The starting design is a 116-residue nanobody (VHH), modelled against a bacterial BtpA/SgcQ family protein. It sits across two mostly helical stretches, one near each end of the target's chain. All structures and binding outcomes described here come from computation, and none has been measured.

Target sequence: MLAQRAVREARLLRDSGFDAIIVENMHDRPYIHGRQPPQTVAAMTRVAEEVATAIEIPLGVQVLSGGEREAIAIAQAVEAQFIRCENFVYAHVADEGLLAEAVAGSLLRYRREIGATDVRIMCDIRKKHASHAITGDLTIEDCAHTAEFCGADGLIVTGNFTGDATDPGDVERVSAAVGVPTWVGSGVEPSQLGTLFGHADALIVGSWIKEGGLWSNAPDPARCAEIVAEAERVRR

Starting nanobody: EVKLVESGGGLVQPGGSLRLSCAASGSSLSFNWLGWYRQTPGKQRDLVADIDKDGDTFYGDSVKGRFTISRDNTKNTVYLQMNSLKPEDTAVYYCYGLDENPKAYWGQGTQVTVSS

Residues are numbered sequentially along each chain, without an antibody numbering scheme. On the target's N-terminal helix, Trp33 of the nanobody's CDR1 loop lies against Arg8, Arg11, Leu12 and Asp15 and hydrogen-bonds to Asp15, which binder Asn32 also touches. From CDR2, Asp50 forms a salt bridge with target Arg8, and the backbone of Asp56 hydrogen-bonds to the same arginine.

Near the target's C-terminus, framework Tyr37 hydrogen-bonds to target Asp220 and the backbone of Ala222, while CDR3 Tyr96 bonds to the backbone of target Pro221. Binder Trp106 rests on target Ala222, and binder Phe58 on target Ala218. This design is the running best at the outset.

The first variant makes two edits to the binder, Thr57 to Asp in CDR2 and Pro102 to Ser in CDR3. Thr57 only grazes target Arg8, and Pro102 brushes target Asp15, Ser16 and Gly17. The pair is computed to be favorable, and both edits are carried forward. Ser102 hydrogen-bonds to the backbone of Asp15 and rests against Ser16, while Asp57 stays peripheral. Binder Asp56 also gains a salt bridge with Arg8, and binder Leu98 settles against Asp15. A hydrogen-bond donor in place of proline could help, as could negative charge near an arginine, but this variant cannot divide the credit.

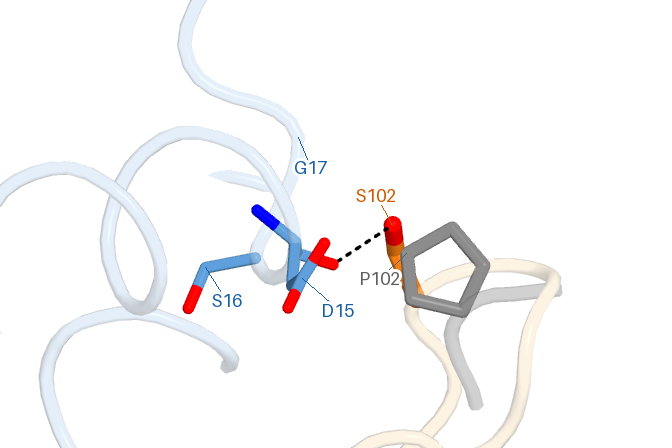
Pro102 to Ser is shown beside target Asp15, Ser16 and Gly17, with the old side chain gray, the new one orange and the target's residues blue. Throughout, dashed lines are the polar contacts of just the one model drawn; the discussion ignores those that don't recur across predictions.

Leu98 to Pro changes a CDR3 residue that lies against target Asp15 and Ser16. This edit is computed to be strongly unfavorable. The nanobody can no longer be placed reliably on the target. Proline lacks leucine's reach and restricts the backbone, so it may both remove a contact and distort the loop.

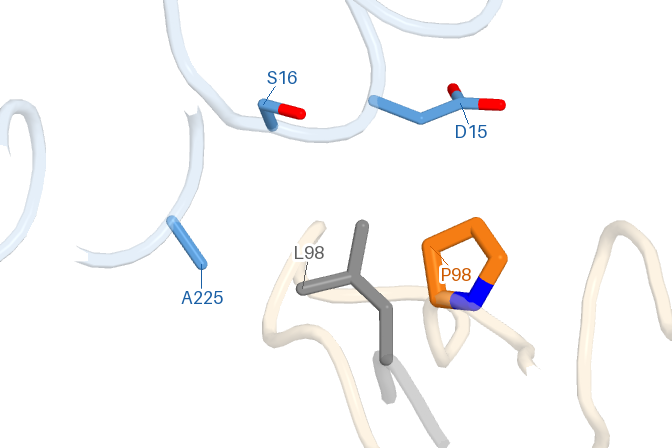
Leu98 to Pro is shown with target Asp15, Ser16 and Ala225.

Asp50 to Gly alters a binder residue that holds target Arg8 through a salt bridge and a backbone hydrogen bond. The change is computed to be unfavorable, so Asp50 stays. Gly50 makes no lasting contact, and binder Trp33 loses its hold on target Arg8 and Asp15 while picking up Pro221. The aspartate probably both pairs with the arginine and helps keep the nearby tryptophan seated.

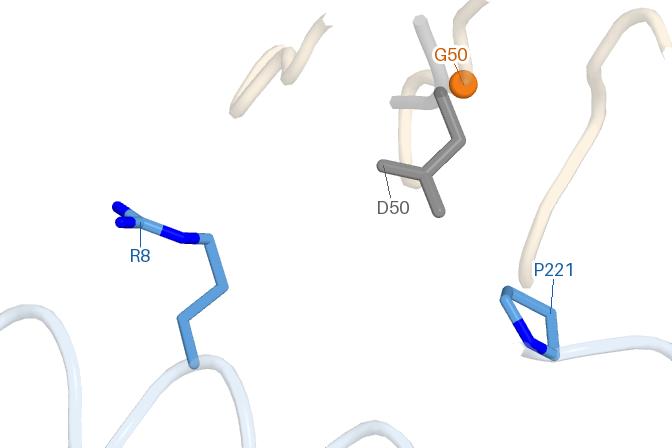
Asp50 to Gly appears alongside target Arg8 and Pro221.

The next variant combines Asp56 to Asn with Leu98 to Ala. In the running best, Asp56 forms salt bridges with target Arg8 and Arg11, and Leu98 contacts target Asp15 and Ser16. Together the edits are computed to be strongly unfavorable, and no dependable binding arrangement emerges. Asparagine removes a charge and alanine removes most of a nonpolar side chain. Either loss, or both, could be responsible.

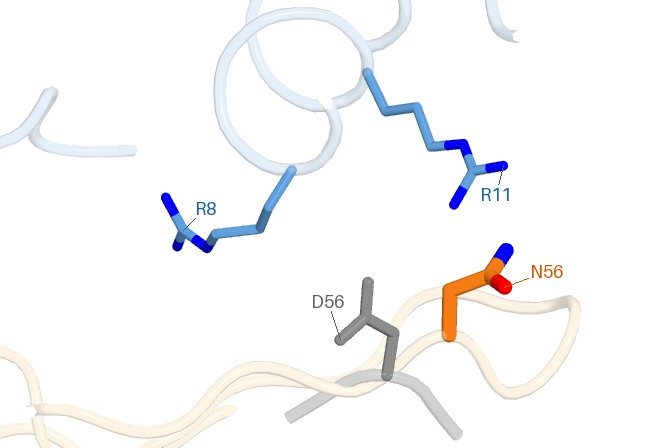
Asp56 to Asn is drawn with target Arg8 and Arg11.

Ser102 to Arg replaces the serine that bonds to the backbone of target Asp15 and touches Ser16. Relative to the running best, it is computed to be unfavorable. Arg102 lies against target Ser16 and Gly17, but the hydrogen bond is gone. A short polar side chain seems better suited to reaching the backbone where this helix ends.

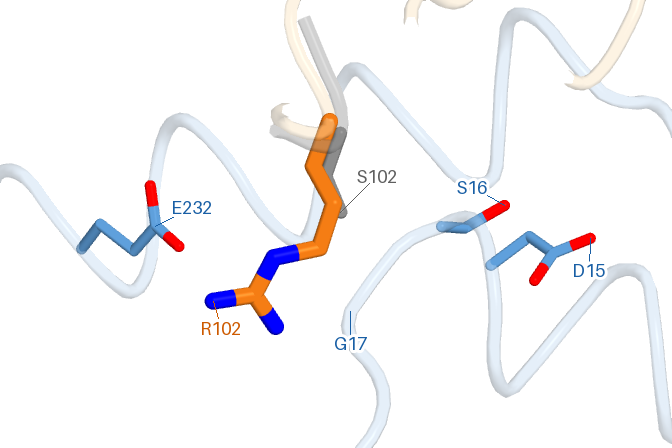
Ser102 to Arg is shown with target Asp15, Ser16, Gly17 and Glu232.

Asp56 to Glu and Ser102 to Thr come together, changing the binder's partner for target Arg8 and Arg11 and its partner for the Asp15 backbone. The combination is computed to be unfavorable. Glu56 merely grazes Arg11, Thr102 touches Ser16 without the hydrogen bond, and binder Asp50 loses its backbone bond to Arg8. Both edits preserve the functional group, which suggests that length or shape matters at one or both positions.

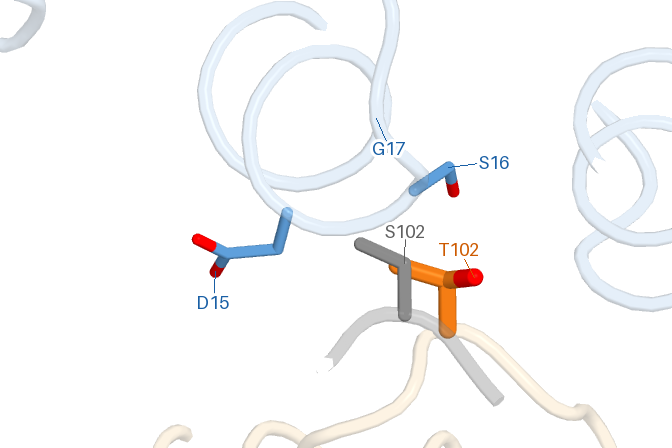
Ser102 to Thr appears beside target Asp15, Ser16 and Gly17.

Asp50 to Glu adds one methylene to an acid paired with target Arg8. The result is computed to be strongly unfavorable. Glu50 keeps the salt bridge but loses the backbone hydrogen bond, and the nanobody shifts. Binder Asp61 gains a salt bridge with target Arg5, while binder Tyr37 leaves target Asp220 and Ala222. Taken with the glycine variant, this suggests that position 50 needs a negative charge at aspartate's particular reach.

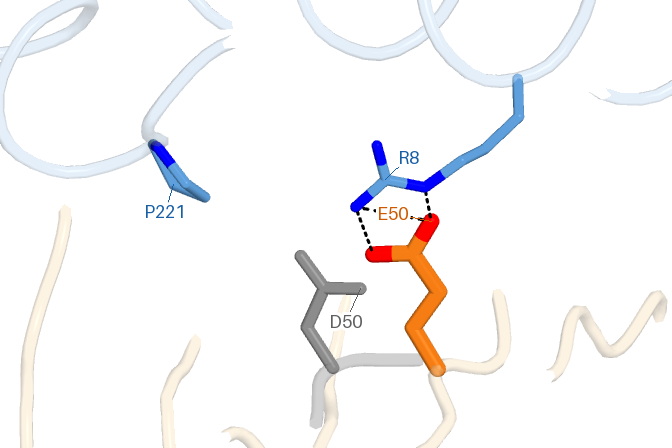
Asp50 to Glu is drawn with target Arg8 and Pro221.

Another variant pairs Trp33 to Glu with Leu98 to His. Trp33 spans target Arg8, Arg11, Leu12 and Asp15, and Leu98 meets Asp15 and Ser16. These edits are computed to be strongly unfavorable, leaving the nanobody's placement uncertain. Exchanging two largely nonpolar side chains for polar ones probably weakens packing along the helix, though their separate effects cannot be read from this variant.

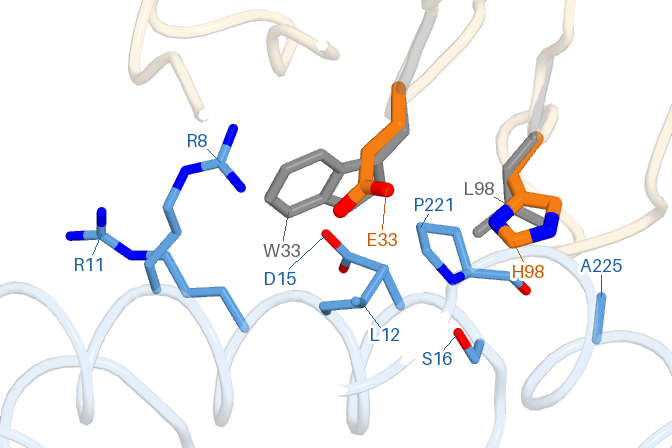
Trp33 to Glu and Leu98 to His are laid onto the earlier design's pose, with target residues including Arg8, Arg11, Leu12, Asp15 and Ser16.

Ile51 to Glu changes a CDR2 residue with only a glancing contact to target Arg8. It is computed to be roughly neutral and is not kept. Glu51 finds no steady partner, yet the nanobody moves. Binder Tyr37 again leaves target Asp220 and Ala222, while binder Arg45, Leu47 and Phe58 gain contacts with target Glu211, Arg8 and Gln4, respectively. The gains may offset the losses, so losing the Tyr37 contacts need not be costly in every setting.

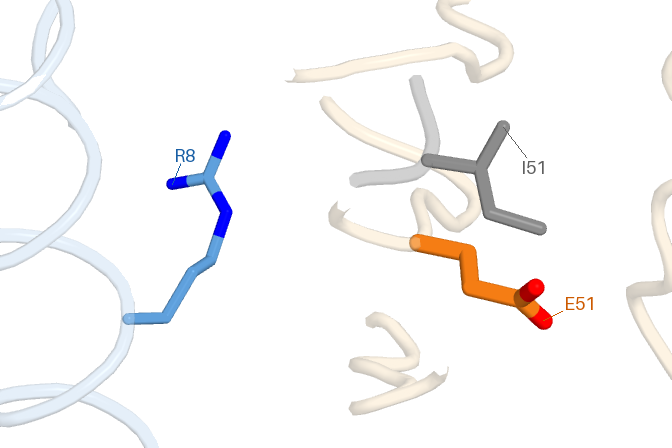
Ile51 to Glu is shown near target Arg8.

Phe58 to Gly removes a CDR2 aromatic ring that, in the running best, leans on target Arg8. The edit is computed to be favorable and joins Asp57 and Ser102 in the running best. Gly58 has very little contact with Arg8, and no new interaction explains the gain. Removing the ring might give the arginine more room among its acidic partners, or glycine might let the backbone relax.

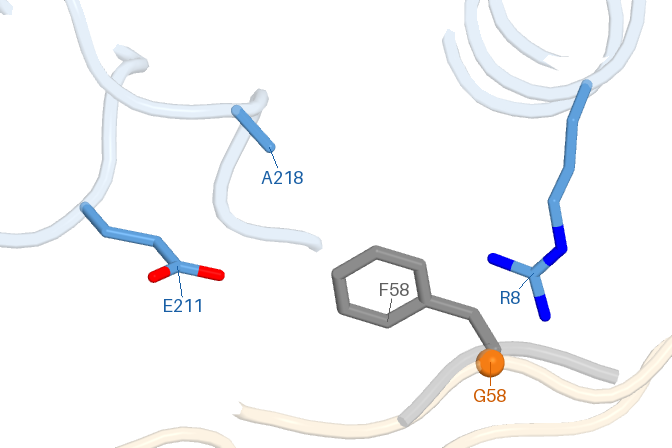
Phe58 to Gly appears with target Arg8, Glu211 and Ala218.

Leu98 to Ile moves the branch in the side chain that meets target Asp15 and Ser16. The effect is computed to be about neutral, and leucine stays. Ile98 makes light contacts with target Leu12, Asp15, Ser16 and Pro221. The position appears to accept another aliphatic residue of the same size, even with a looser fit.

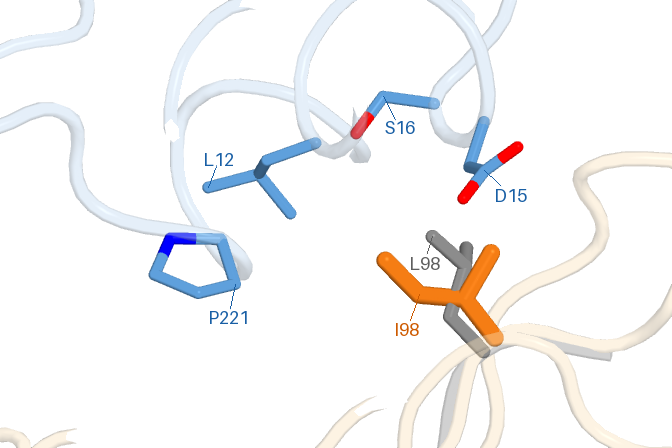
Leu98 to Ile is drawn among target Leu12, Asp15, Ser16 and Pro221.

Asp57 to Thr restores the starting residue at a position that just brushes target Arg8. This reversal is computed to be unfavorable, so Asp57 remains. Thr57 is equally peripheral, but binder Asp56 loses its backbone hydrogen bond to Arg8, and binder Leu47 loses contact with target Pro221. This variant isolates a contribution from Asp57, which probably acts indirectly, by shaping the loop or adding negative charge near the target's arginines.

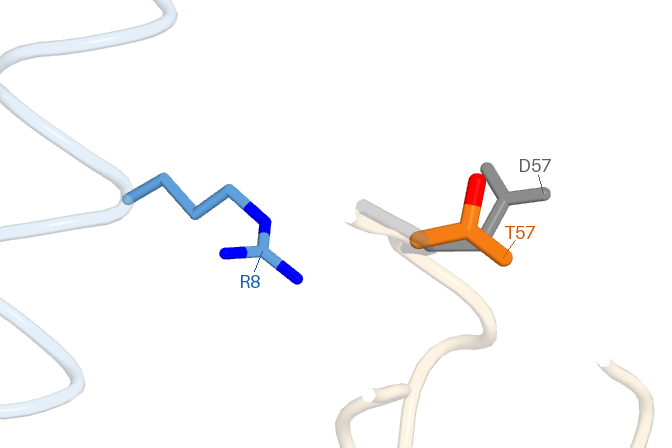
Asp57 to Thr is shown beside target Arg8.

Ala104 to Leu enlarges a CDR3 residue that only just reaches target Ala225. The variant is computed to be favorable and becomes the running best. Leu104 lies against both Ala222 and Ala225 of the target. Meanwhile, binder Asp52 loses a salt bridge with target Arg11, and binder Tyr96 loses its hydrogen bond to Pro221 and its contact with Ala222. Two alanines on one helix face offer a shallow nonpolar patch, and covering it plausibly outweighs those losses.

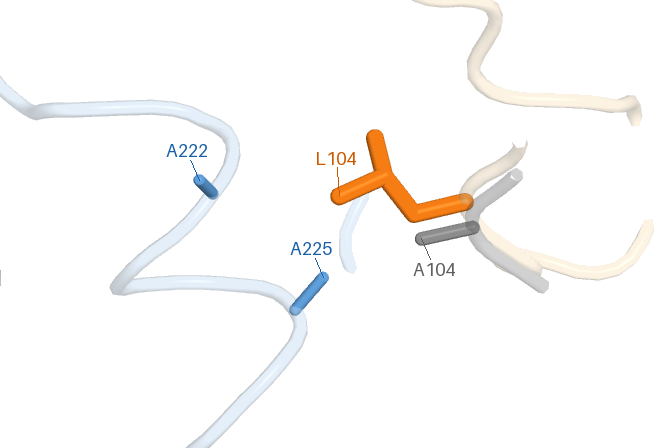
Ala104 to Leu appears next to target Ala222 and Ala225.

Tyr96 to Phe takes the hydroxyl from a binder ring that now rests on target Pro221. This is computed to be essentially neutral, and tyrosine is retained. Phe96 makes the same contact. With the hydrogen bond already absent, the ring seems to be the useful part.

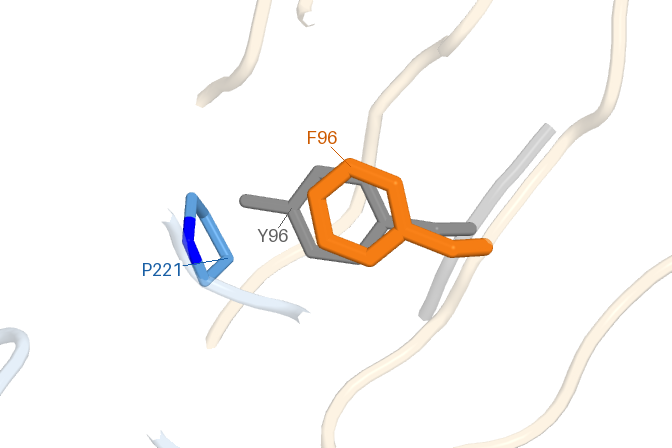
Tyr96 to Phe is drawn with target Pro221.

Asn32 to Ser shortens a CDR1 residue in contact with target Asp15. The substitution is computed to be about neutral, leaving the running best unchanged. Ser32 also touches Asp15, so either small polar side chain appears to serve.

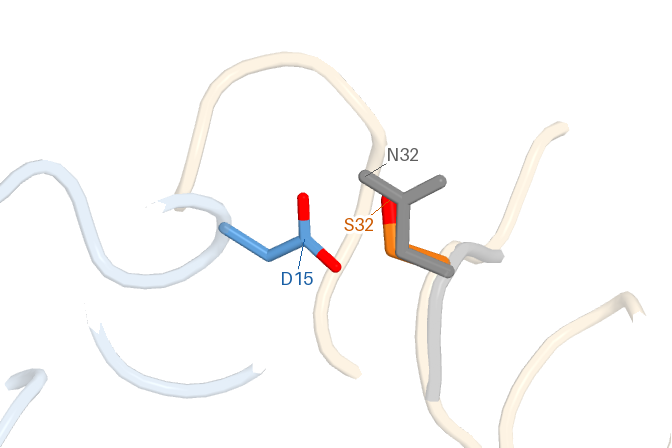
Asn32 to Ser is shown with target Asp15.

Leu98 to His is now made alone, at a point where the leucine lies against target Asp15. It is computed to be strongly unfavorable. His98 contacts target Ser16 instead, a small change that does not readily explain so large a penalty. Since isoleucine is tolerated and proline is not, the site probably prefers a branched aliphatic side chain to a polar ring or a constrained backbone.

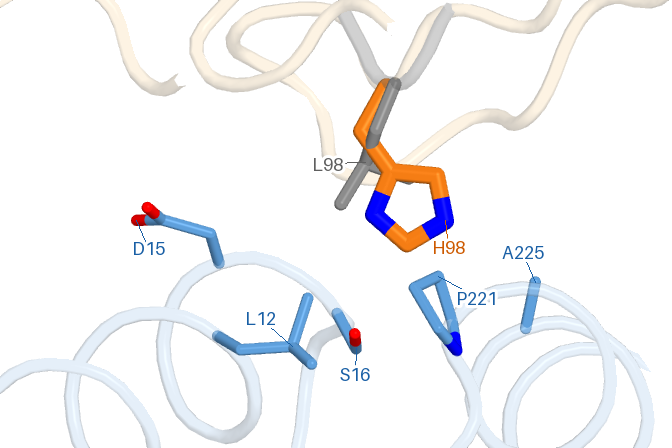
Leu98 to His appears among target Leu12, Asp15, Ser16, Pro221 and Ala225.

Trp33 to Glu, also made alone, replaces the ring that covers target Arg8, Arg11, Leu12 and Asp15 and hydrogen-bonds to Asp15. The edit is computed to be strongly unfavorable, and the model offers no trustworthy placement for the nanobody. Glutamate could in principle pair with the arginines, but it lacks the indole's broad surface and hydrogen-bond donor, and it may repel Asp15.

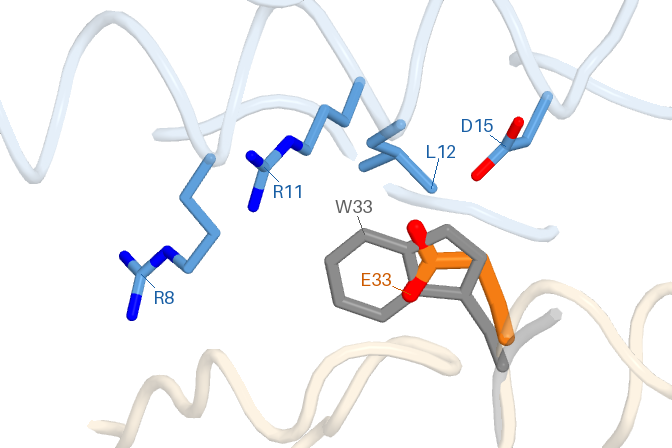
Trp33 to Glu is drawn with target Arg8, Arg11, Leu12 and Asp15.

The best design overall carries Thr57 to Asp, Phe58 to Gly, Pro102 to Ser and Ala104 to Leu. It is computed to be far more favorable than the starting design, and its interface is predicted with confidence.

Final nanobody: EVKLVESGGGLVQPGGSLRLSCAASGSSLSFNWLGWYRQTPGKQRDLVADIDKDGDDGYGDSVKGRFTISRDNTKNTVYLQMNSLKPEDTAVYYCYGLDENSKLYWGQGTQVTVSS

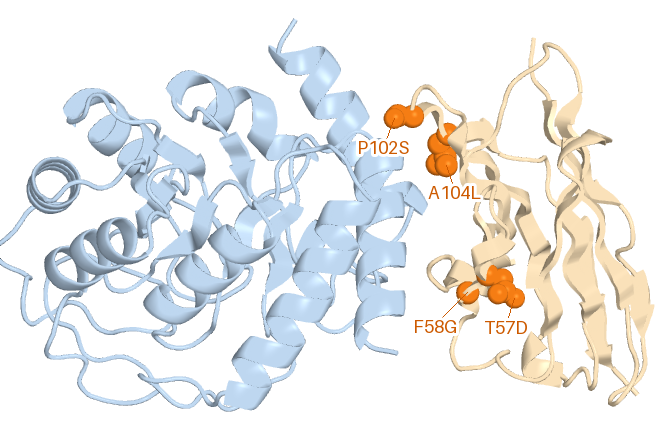
The whole final complex is shown with the target pale blue, the binder pale orange and the side chains that differ from the start as orange spheres.

Against the target's N-terminal helix, the predictions favor a broad aromatic residue flanked by short acids. Binder Trp33 covers the helix face, Asp50 pairs with target Arg8, and Asp56 pairs with both Arg8 and Arg11. Binder Asp57 and Gly58 are preferred nearby, although they make little direct contact. Where that helix ends, the predictions favor leucine or isoleucine at binder position 98 and a serine at 102 that can bond to the target's backbone.

Against target Pro221, Ala222 and Ala225, they favor nonpolar cover from binder Leu104, alongside Leu47, Trp106 and either tyrosine or phenylalanine at 96. Binder Tyr37 adds hydrogen bonds there, though it, Leu47 and Trp106 are not tested by any edit. The changes to avoid in the binder, by these predictions, are an acid in place of Trp33, removing or lengthening the side chain at 50, proline or histidine at 98, and arginine at 102. Replacing Asp56 also looks risky, although that evidence comes only from paired edits.